Q: The target is a Phytophthora Crinkler effector N-terminal domain: MVALYCAVVGVAGSAFPVDIDENKSVGHLKKAIAEDQKCDFAASKLQLYLVKKGGTWLKSKDLLMMRKGEIPGEDESHYMNEELEDPTDKICTKFPSTIPDGTIHVLVVVPEEESGRKREDEQSRHQQEAKEQRYR

The starting minibinder is: SPKRLFRRSARVLRESWRVLERGSDREFLRSYDRLRDRFRRYRRRLRRLRRSRGISPSERILSRMLEGNLRDAEERFDRRFERVMRKLRRQ

Here is the predicted structure of the unmutated complex.
Amino acid sequence: MVALYCAVVGVAGSAFPVDIDENKSVGHLKKAIAEDQKCDFAASKLQLYLVKKGGTWLKSKDLLMMRKGEIPGEDESHYMNEELEDPTDKICTKFPSTIPDGTIHVLVVVPEEESGRKREDEQSRHQQEAKEQRYR
Amino acid sequence: SPKRLFRRSARVLRESWRVLERGSDREFLRSYDRLRDRFRRYRRRLRRLRRSRGISPSERILSRMLEGNLRDAEERFDRRFERVMRKLRRQ
């Protein structure tokens, strides 16, 4: 049993842990993430990426710095160099036995419509209310 | 280019956080419309980039992260605007 720290791409927030048996598959990991995040779509629609920058794991503090507009390093194209494409691969073959503290292990990419629709509606309503208050 | 769009989006985030952390209500009000328009404009540009041909998986992921952060900044600005306007009405 290992704890894998995950972060959902496009959702501002902290990483979350998912406990999984390292002998289980990437497909089981997708199911575990979907259950933890209460997804209303099939877990198979999740795309998972191992997160490394130049051979080192992404730190959780780097996500906080990016939220504030600090882009870590100049070559961001090297962050996402391995998708977990084969759902039958075992966790133990994809992740090292030791993972440094304070790192994000998995970036979770959700179908774009499911991740953005609710937030867009809320933002539109708030903006309309603010405009009405400002110009009245 | 994607790299320029990412840099400019990050710059909007940096300015927004400076205002939220260190700005007076007066400075906030002076920048509210401009930054809110920028949050929305750059979010649209990032979405268009994701639909374009030739974008790499890394660029797609970075664009989604930046858009999410811009959305968070917009929400924070709207909440502060409501608080500031409510305070002004009471006084």

Where do they meet?

A: Binder helix 1 lies against target residues 67–71, helix 3 reaches a hydrophobic patch around target Val9, Tyr49 and Met80, and helix 2 offers arginines to target glutamates. All structures and binding effects here are computed, not measured.

Q: Binder Arg50 pairs with target Glu112, Phe81 touches target Ala130, and Arg89 is free. Is complex formation favoured by Arg50His + Phe81Leu + Arg89Tyr?

A: It is predicted to be unaffected. The new side chains contribute little contact, but binder Arg51 takes over the salt bridge, perhaps compensating.

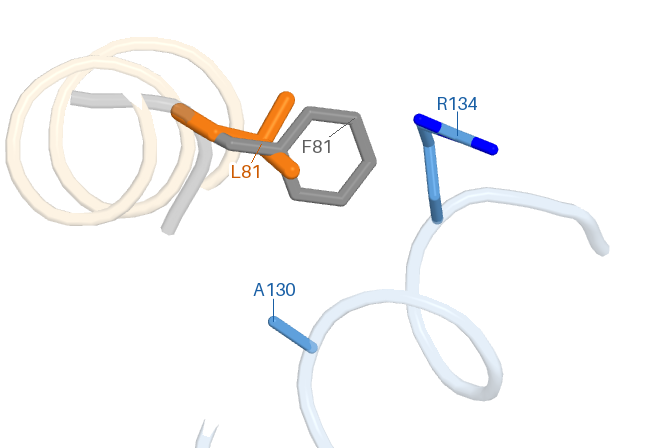
Phe81Leu near target Ala130 and Arg134, with the old side chain gray, the new orange and the target blue. Each close-up shows one of several predicted models, with close polar atoms joined by dashes; the description keeps to bonds found in a majority of the models.

Q: Arg43 pairs with target Glu120, Asn69 hydrogen-bonds to target Met66's backbone, and Arg76 sits near target Arg67. Does Arg43Leu + Asn69Glu + Arg76Phe bind better?

A: No, far worse in prediction, with no reliable placement. Losing a salt bridge and putting charge beside a methionine are plausible costs.

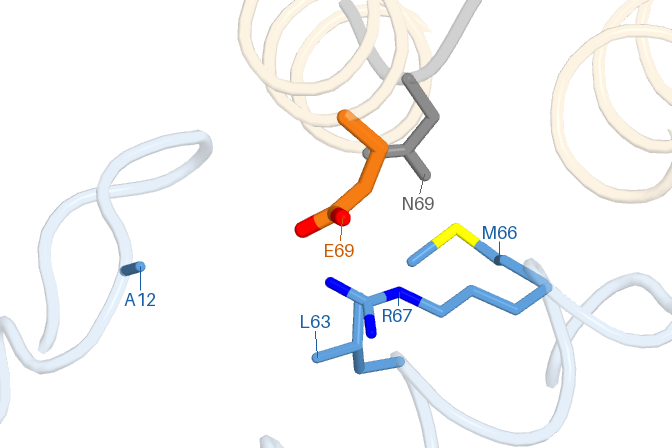
Asn69Glu with target Leu63, Met66 and Arg67.

Q: Arg47 grazes target Glu112, Arg50's partner. Would binding suffer with Arg47Asn + Arg50Glu + Arg76Lys?

A: Yes, predicted binding suffers. Asn47 and Glu50 only brush the target, and binder Asp72 loses its salt bridge to target Arg67. Less positive charge probably suits this acidic stretch poorly.

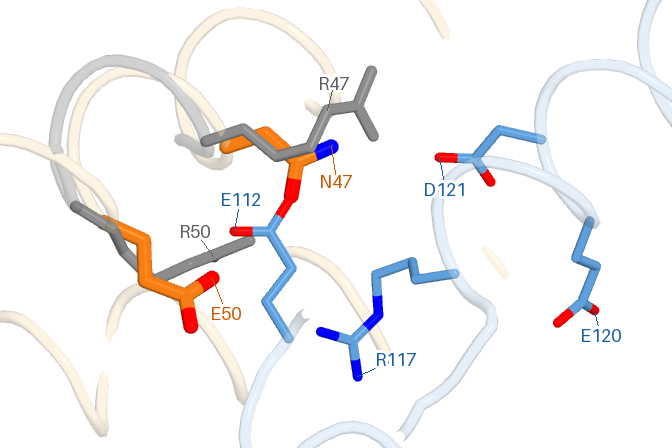
Arg47Asn + Arg50Glu with target Glu112, Arg117 and Asp121.

Q: Arg36 skims target Gln127, while Asn69 and Asp72 both meet target Arg67. Does binding rise after Arg36Lys + Asn69Trp + Asp72Glu?

A: Yes, predicted binding rises, making this the working design. Trp69 covers target Leu63, Met66 and Arg67. Glu72 keeps the salt bridge and reaches the backbone of target Val11 and Ala12. Both added burial and longer reach may help.

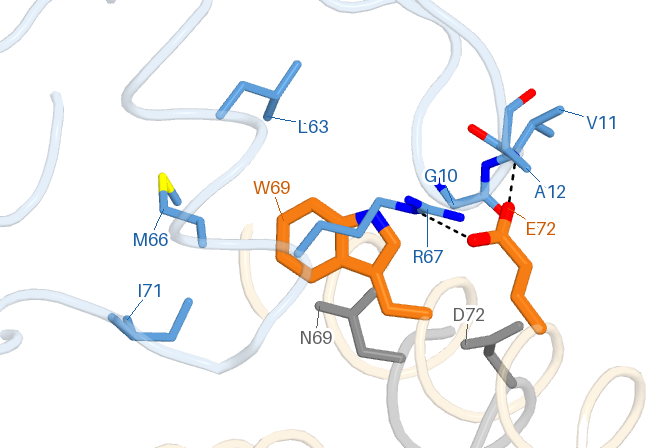
Asp72Glu + Asn69Trp with target Val11, Ala12, Leu63, Met66 and Arg67.

Q: Phe6 is free, Arg14 rests on target Gly69 and Glu70, and Arg71 hydrogen-bonds to target Gly10's backbone. Does Phe6Tyr + Arg14Tyr + Arg71Gln retain the working design's binding?

A: It does, as modelled. Tyr14 and Gln71 make only glancing contact, but the binder shifts and its Tyr32 hydrogen-bonds to target His126, possibly offsetting that.

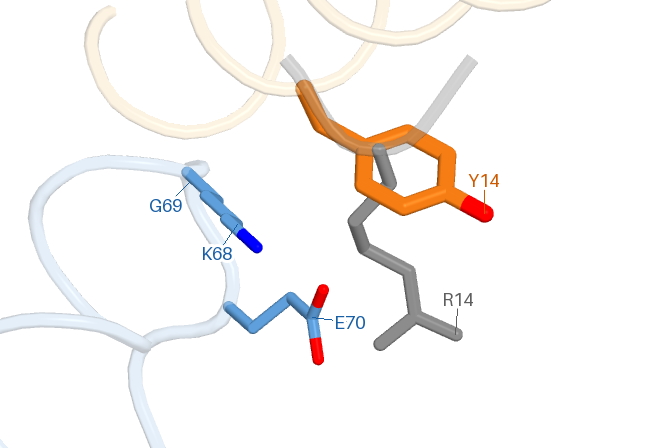
Arg14Tyr with target Lys68, Gly69 and Glu70.

Q: Ile61 contacts target Tyr49 and Asn81, and Trp69 covers target Leu63 and Met66. Is complex formation favoured by Arg14Leu + Ile61Tyr + Trp69Glu?

A: It is predicted to be strongly disfavoured, without a dependable arrangement. Glutamate again seems ill suited to the nonpolar surface facing position 69, though Tyr61 may also crowd its site.

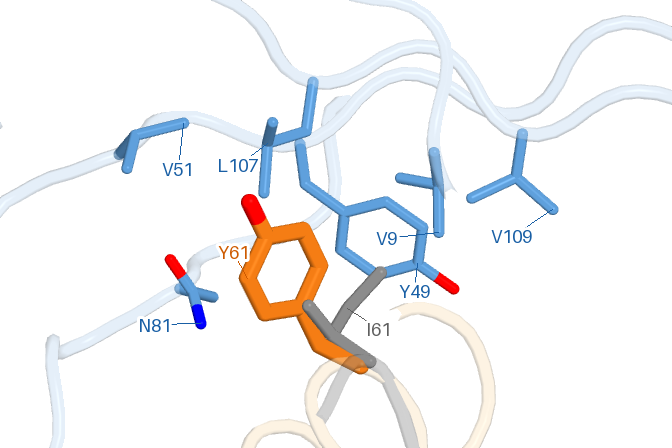
Ile61Tyr, overlaid on the earlier pose, with target Val9, Tyr49 and Leu107.

Q: Arg60 brushes target Tyr49, while Phe6 and Glu67 lack steady partners. Does Phe6Tyr + Arg60Leu + Glu67Lys bind better?

A: No, about the same in prediction. Lys67 only grazes target Glu112, so these positions seem peripheral.

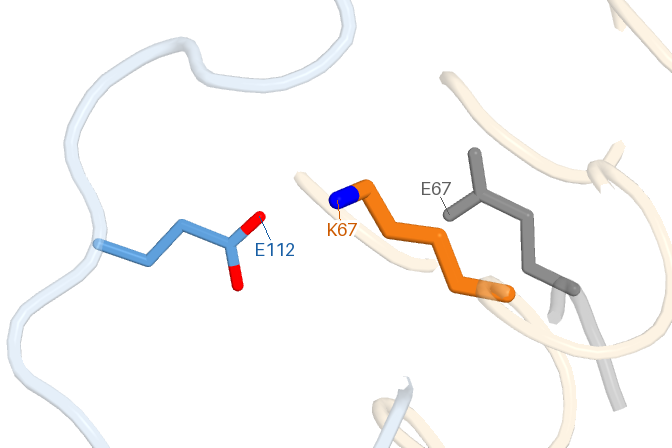
Glu67Lys with target Glu112.

Q: Ser58 hydrogen-bonds to target Tyr79's backbone, while Asp78 and Leu88 are free. Would binding suffer with Ser58Pro + Asp78Asn + Leu88Arg?

A: No, predicted binding improves, and this becomes the working design. Pro58 nestles against target Ser77 and Met80. The binder shifts, its Asn78 hydrogen-bonding to target Gln128 and its Tyr32 to target Gln128 and Glu132. That broader footprint may explain the gain.

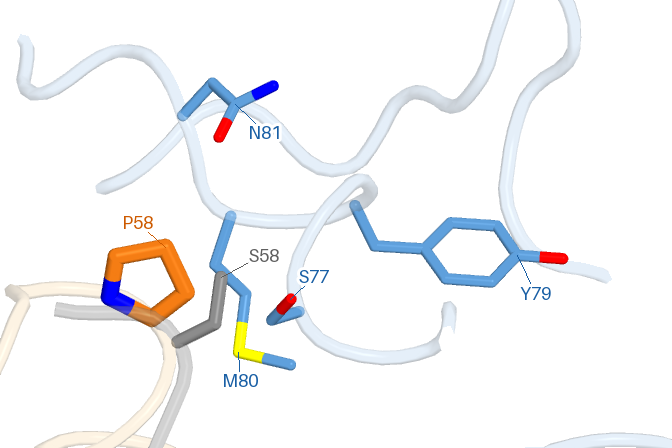
Ser58Pro with target Ser77, Tyr79 and Met80.

Q: Pro57 and Glu75 have no steady contacts, and Leu62 skims target Met66 and Met80. Does binding rise after Pro57Lys + Leu62Phe + Glu75Asn?

A: Yes, it is predicted to rise, and these substitutions join the working design. Lys57 lies along target Tyr49 and pairs with target Glu83. Phe62 meets target Glu76, Ser77 and Met80, probably filling space that leucine leaves open.

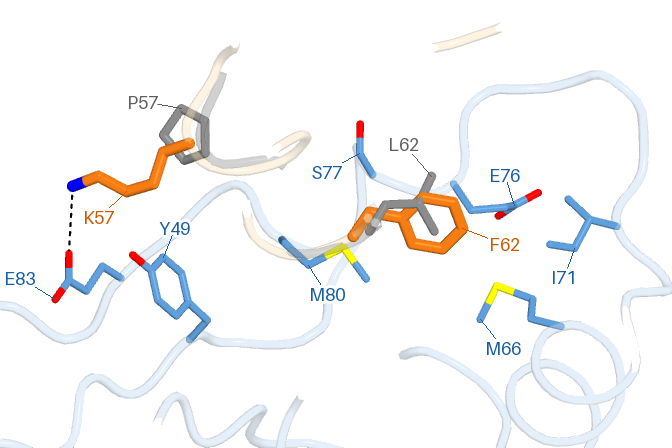
Leu62Phe + Pro57Lys with target Tyr49, Glu76, Ser77, Met80 and Glu83.

Q: Arg43 now pairs with target Asp121, Lys57 with target Glu83, and Ile61 sits against target Val9, Tyr49 and Met80. Does Arg43Asn + Lys57Arg + Ile61Trp retain that binding?

A: It falls far short in prediction. Asn43 loses the salt bridge, Arg57 switches to target Glu85, and Trp61 contacts target Tyr49, Tyr79 and Leu107. The binder moves, breaking its Tyr32 hydrogen bonds. A large ring may not fit at 61.

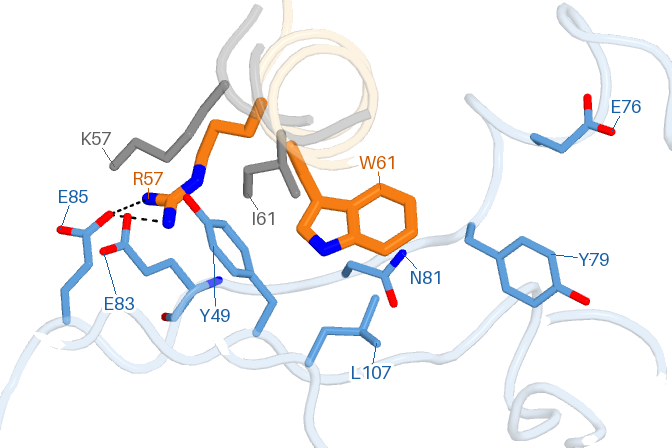
Ile61Trp + Lys57Arg with target Tyr49, Tyr79, Glu83 and Glu85.

Q: Ala10 touches target Gly69 and Ile71, Arg14 hydrogen-bonds to target Gly69's backbone, and Arg89 rests on target Tyr135. Is complex formation favoured by Ala10Leu + Arg14Gln + Arg89Leu?

A: It is strongly disfavoured in the model. Both leucines keep their partners, but Gln14 loses that hydrogen bond and binder Leu13 leaves target Gly69. Bulk at 10 may pry helix 1 away, though the contacts hardly explain so large a drop.

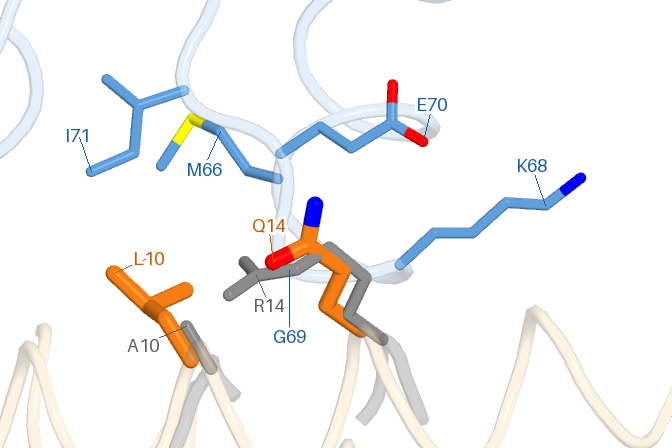
Arg14Gln + Ala10Leu with target Lys68, Gly69 and Ile71.

Q: Tyr32 hydrogen-bonds to target Gln128 and Glu132, Glu72 pairs with target Arg67, and Asn78 touches target Gln128. Does Tyr32Phe + Glu72Gln + Asn78Asp bind better?

A: No, predicted binding is worse. Phe32 and Asp78 lose contact, Gln72 forms no salt bridge, and the binder shifts. The missing hydroxyl and charge are likely contributors.

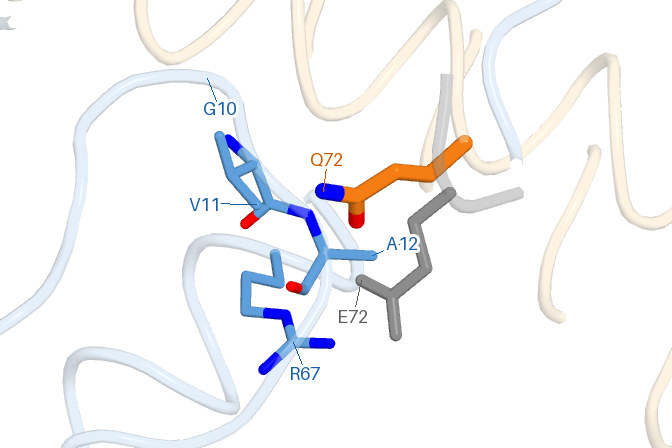
Glu72Gln with target Ala12 and Arg67.

Q: Ala10 meets target Gly69, Pro58 target Ser77, Met80 and Asn81, and Met85 target Tyr135. Would binding suffer with Ala10Ser + Pro58Ser + Met85Glu?

A: No, it is expected to hold steady. Glu85 loses contact, but in a shifted pose Ser10 hydrogen-bonds to target Gly73's backbone and Ser58 to target Asn81. Proline therefore seems dispensable.

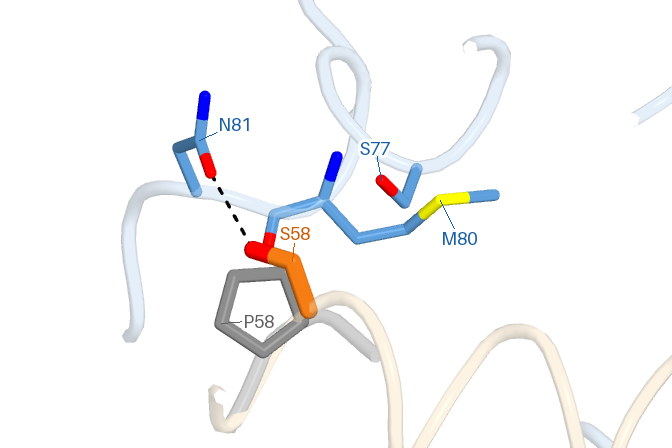
Pro58Ser with target Ser77, Met80 and Asn81.

Q: Arg50 pairs with target Glu112, Phe81 now touches target Glu132, and Arg89 target Tyr135. Does binding rise after Arg50Leu + Phe81Leu + Arg89Leu?

A: No, predicted binding falls sharply. Leu50 and Leu89 lose contact, Leu81 grazes target Tyr135, and the displaced binder loses its Lys36 salt bridge to target Glu132. The first mutant tolerates changes at these positions, so the replacements chosen or the newer pose probably matter.

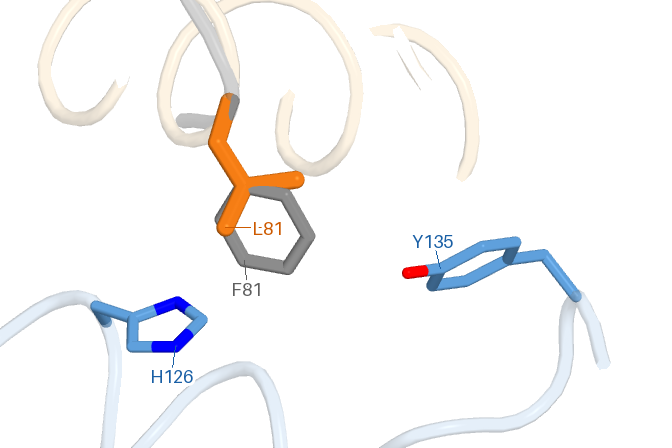
Phe81Leu, with the old binder overlaid on the new pose, near target His126 and Tyr135.

Q: Leu13 touches target Gly69, Asp33 pairs with target Arg136, and Arg47 with target Asp121. Does Leu13Ala + Asp33His + Arg47Lys retain binding?

A: It is predicted to fall far short, with no trustworthy placement. Lost hydrophobic bulk and disturbed charge pairs could each contribute.

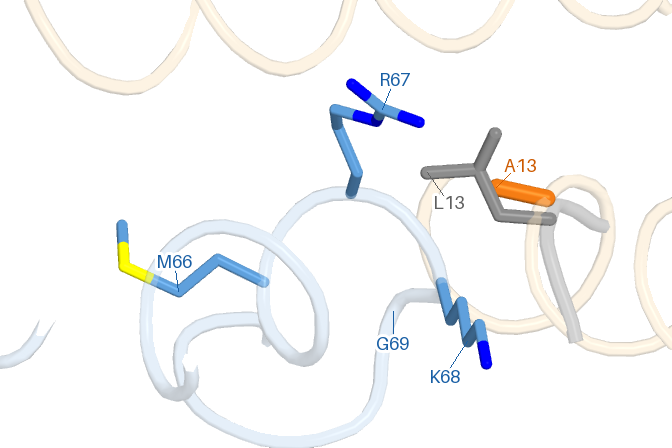
Leu13Ala with target Arg67, Lys68 and Gly69.

Q: Phe6 brushes target Asp75, Arg51 pairs with target Glu114, and Met85 rests on target Tyr135. Is complex formation favoured by Phe6Leu + Arg51Glu + Met85Gly?

A: It is disfavoured in prediction. Glu51 loses the salt bridge, and binder Tyr32 its hydrogen bonds. Charge reversal may repel the target, and glycine may loosen helix 3.

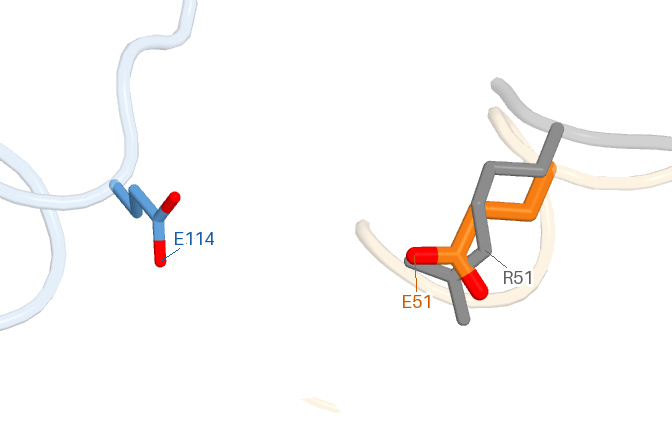
Arg51Glu with target Glu114.

Q: Which design comes out best?

A: The one carrying Arg36Lys + Pro57Lys + Ser58Pro + Leu62Phe + Asn69Trp + Asp72Glu + Glu75Asn + Asp78Asn + Leu88Arg, predicted to bind far better than the start: SPKRLFRRSARVLRESWRVLERGSDREFLRSYDRLKDRFRRYRRRLRRLRRSRGISKPERIFSRMLEGWLREAENRFNRRFERVMRKRRRQ

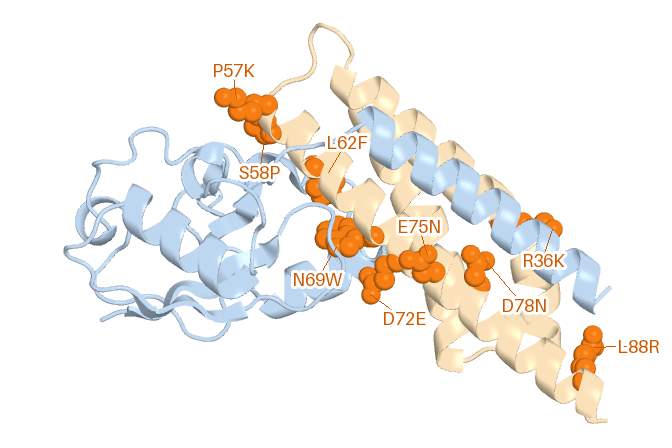
The final complex, target pale blue and binder pale orange, with side chains that differ from the start as orange spheres.

Q: What does this target want from a binder?

A: The predictions favour a hydrophobic face on helix 3, with Ile61, Phe62 and Met65 around target Met80 and Trp69 over target Leu63 and Met66. Beside it, binder Lys57 and Glu72 complement target Glu83 and Arg67. On helix 1, they favour a small residue at 10 and Leu13 against target Gly69. On helix 2, they favour arginines at 43, 47, 50 and 51 facing target Glu112, Glu114 and Asp121, plus Tyr32's hydroxyl near target Gln128 and Glu132.

They argue against glutamate at 69, large aromatics at 61 and acids in that arginine row. Because every mutant combines substitutions, each single preference remains an inference.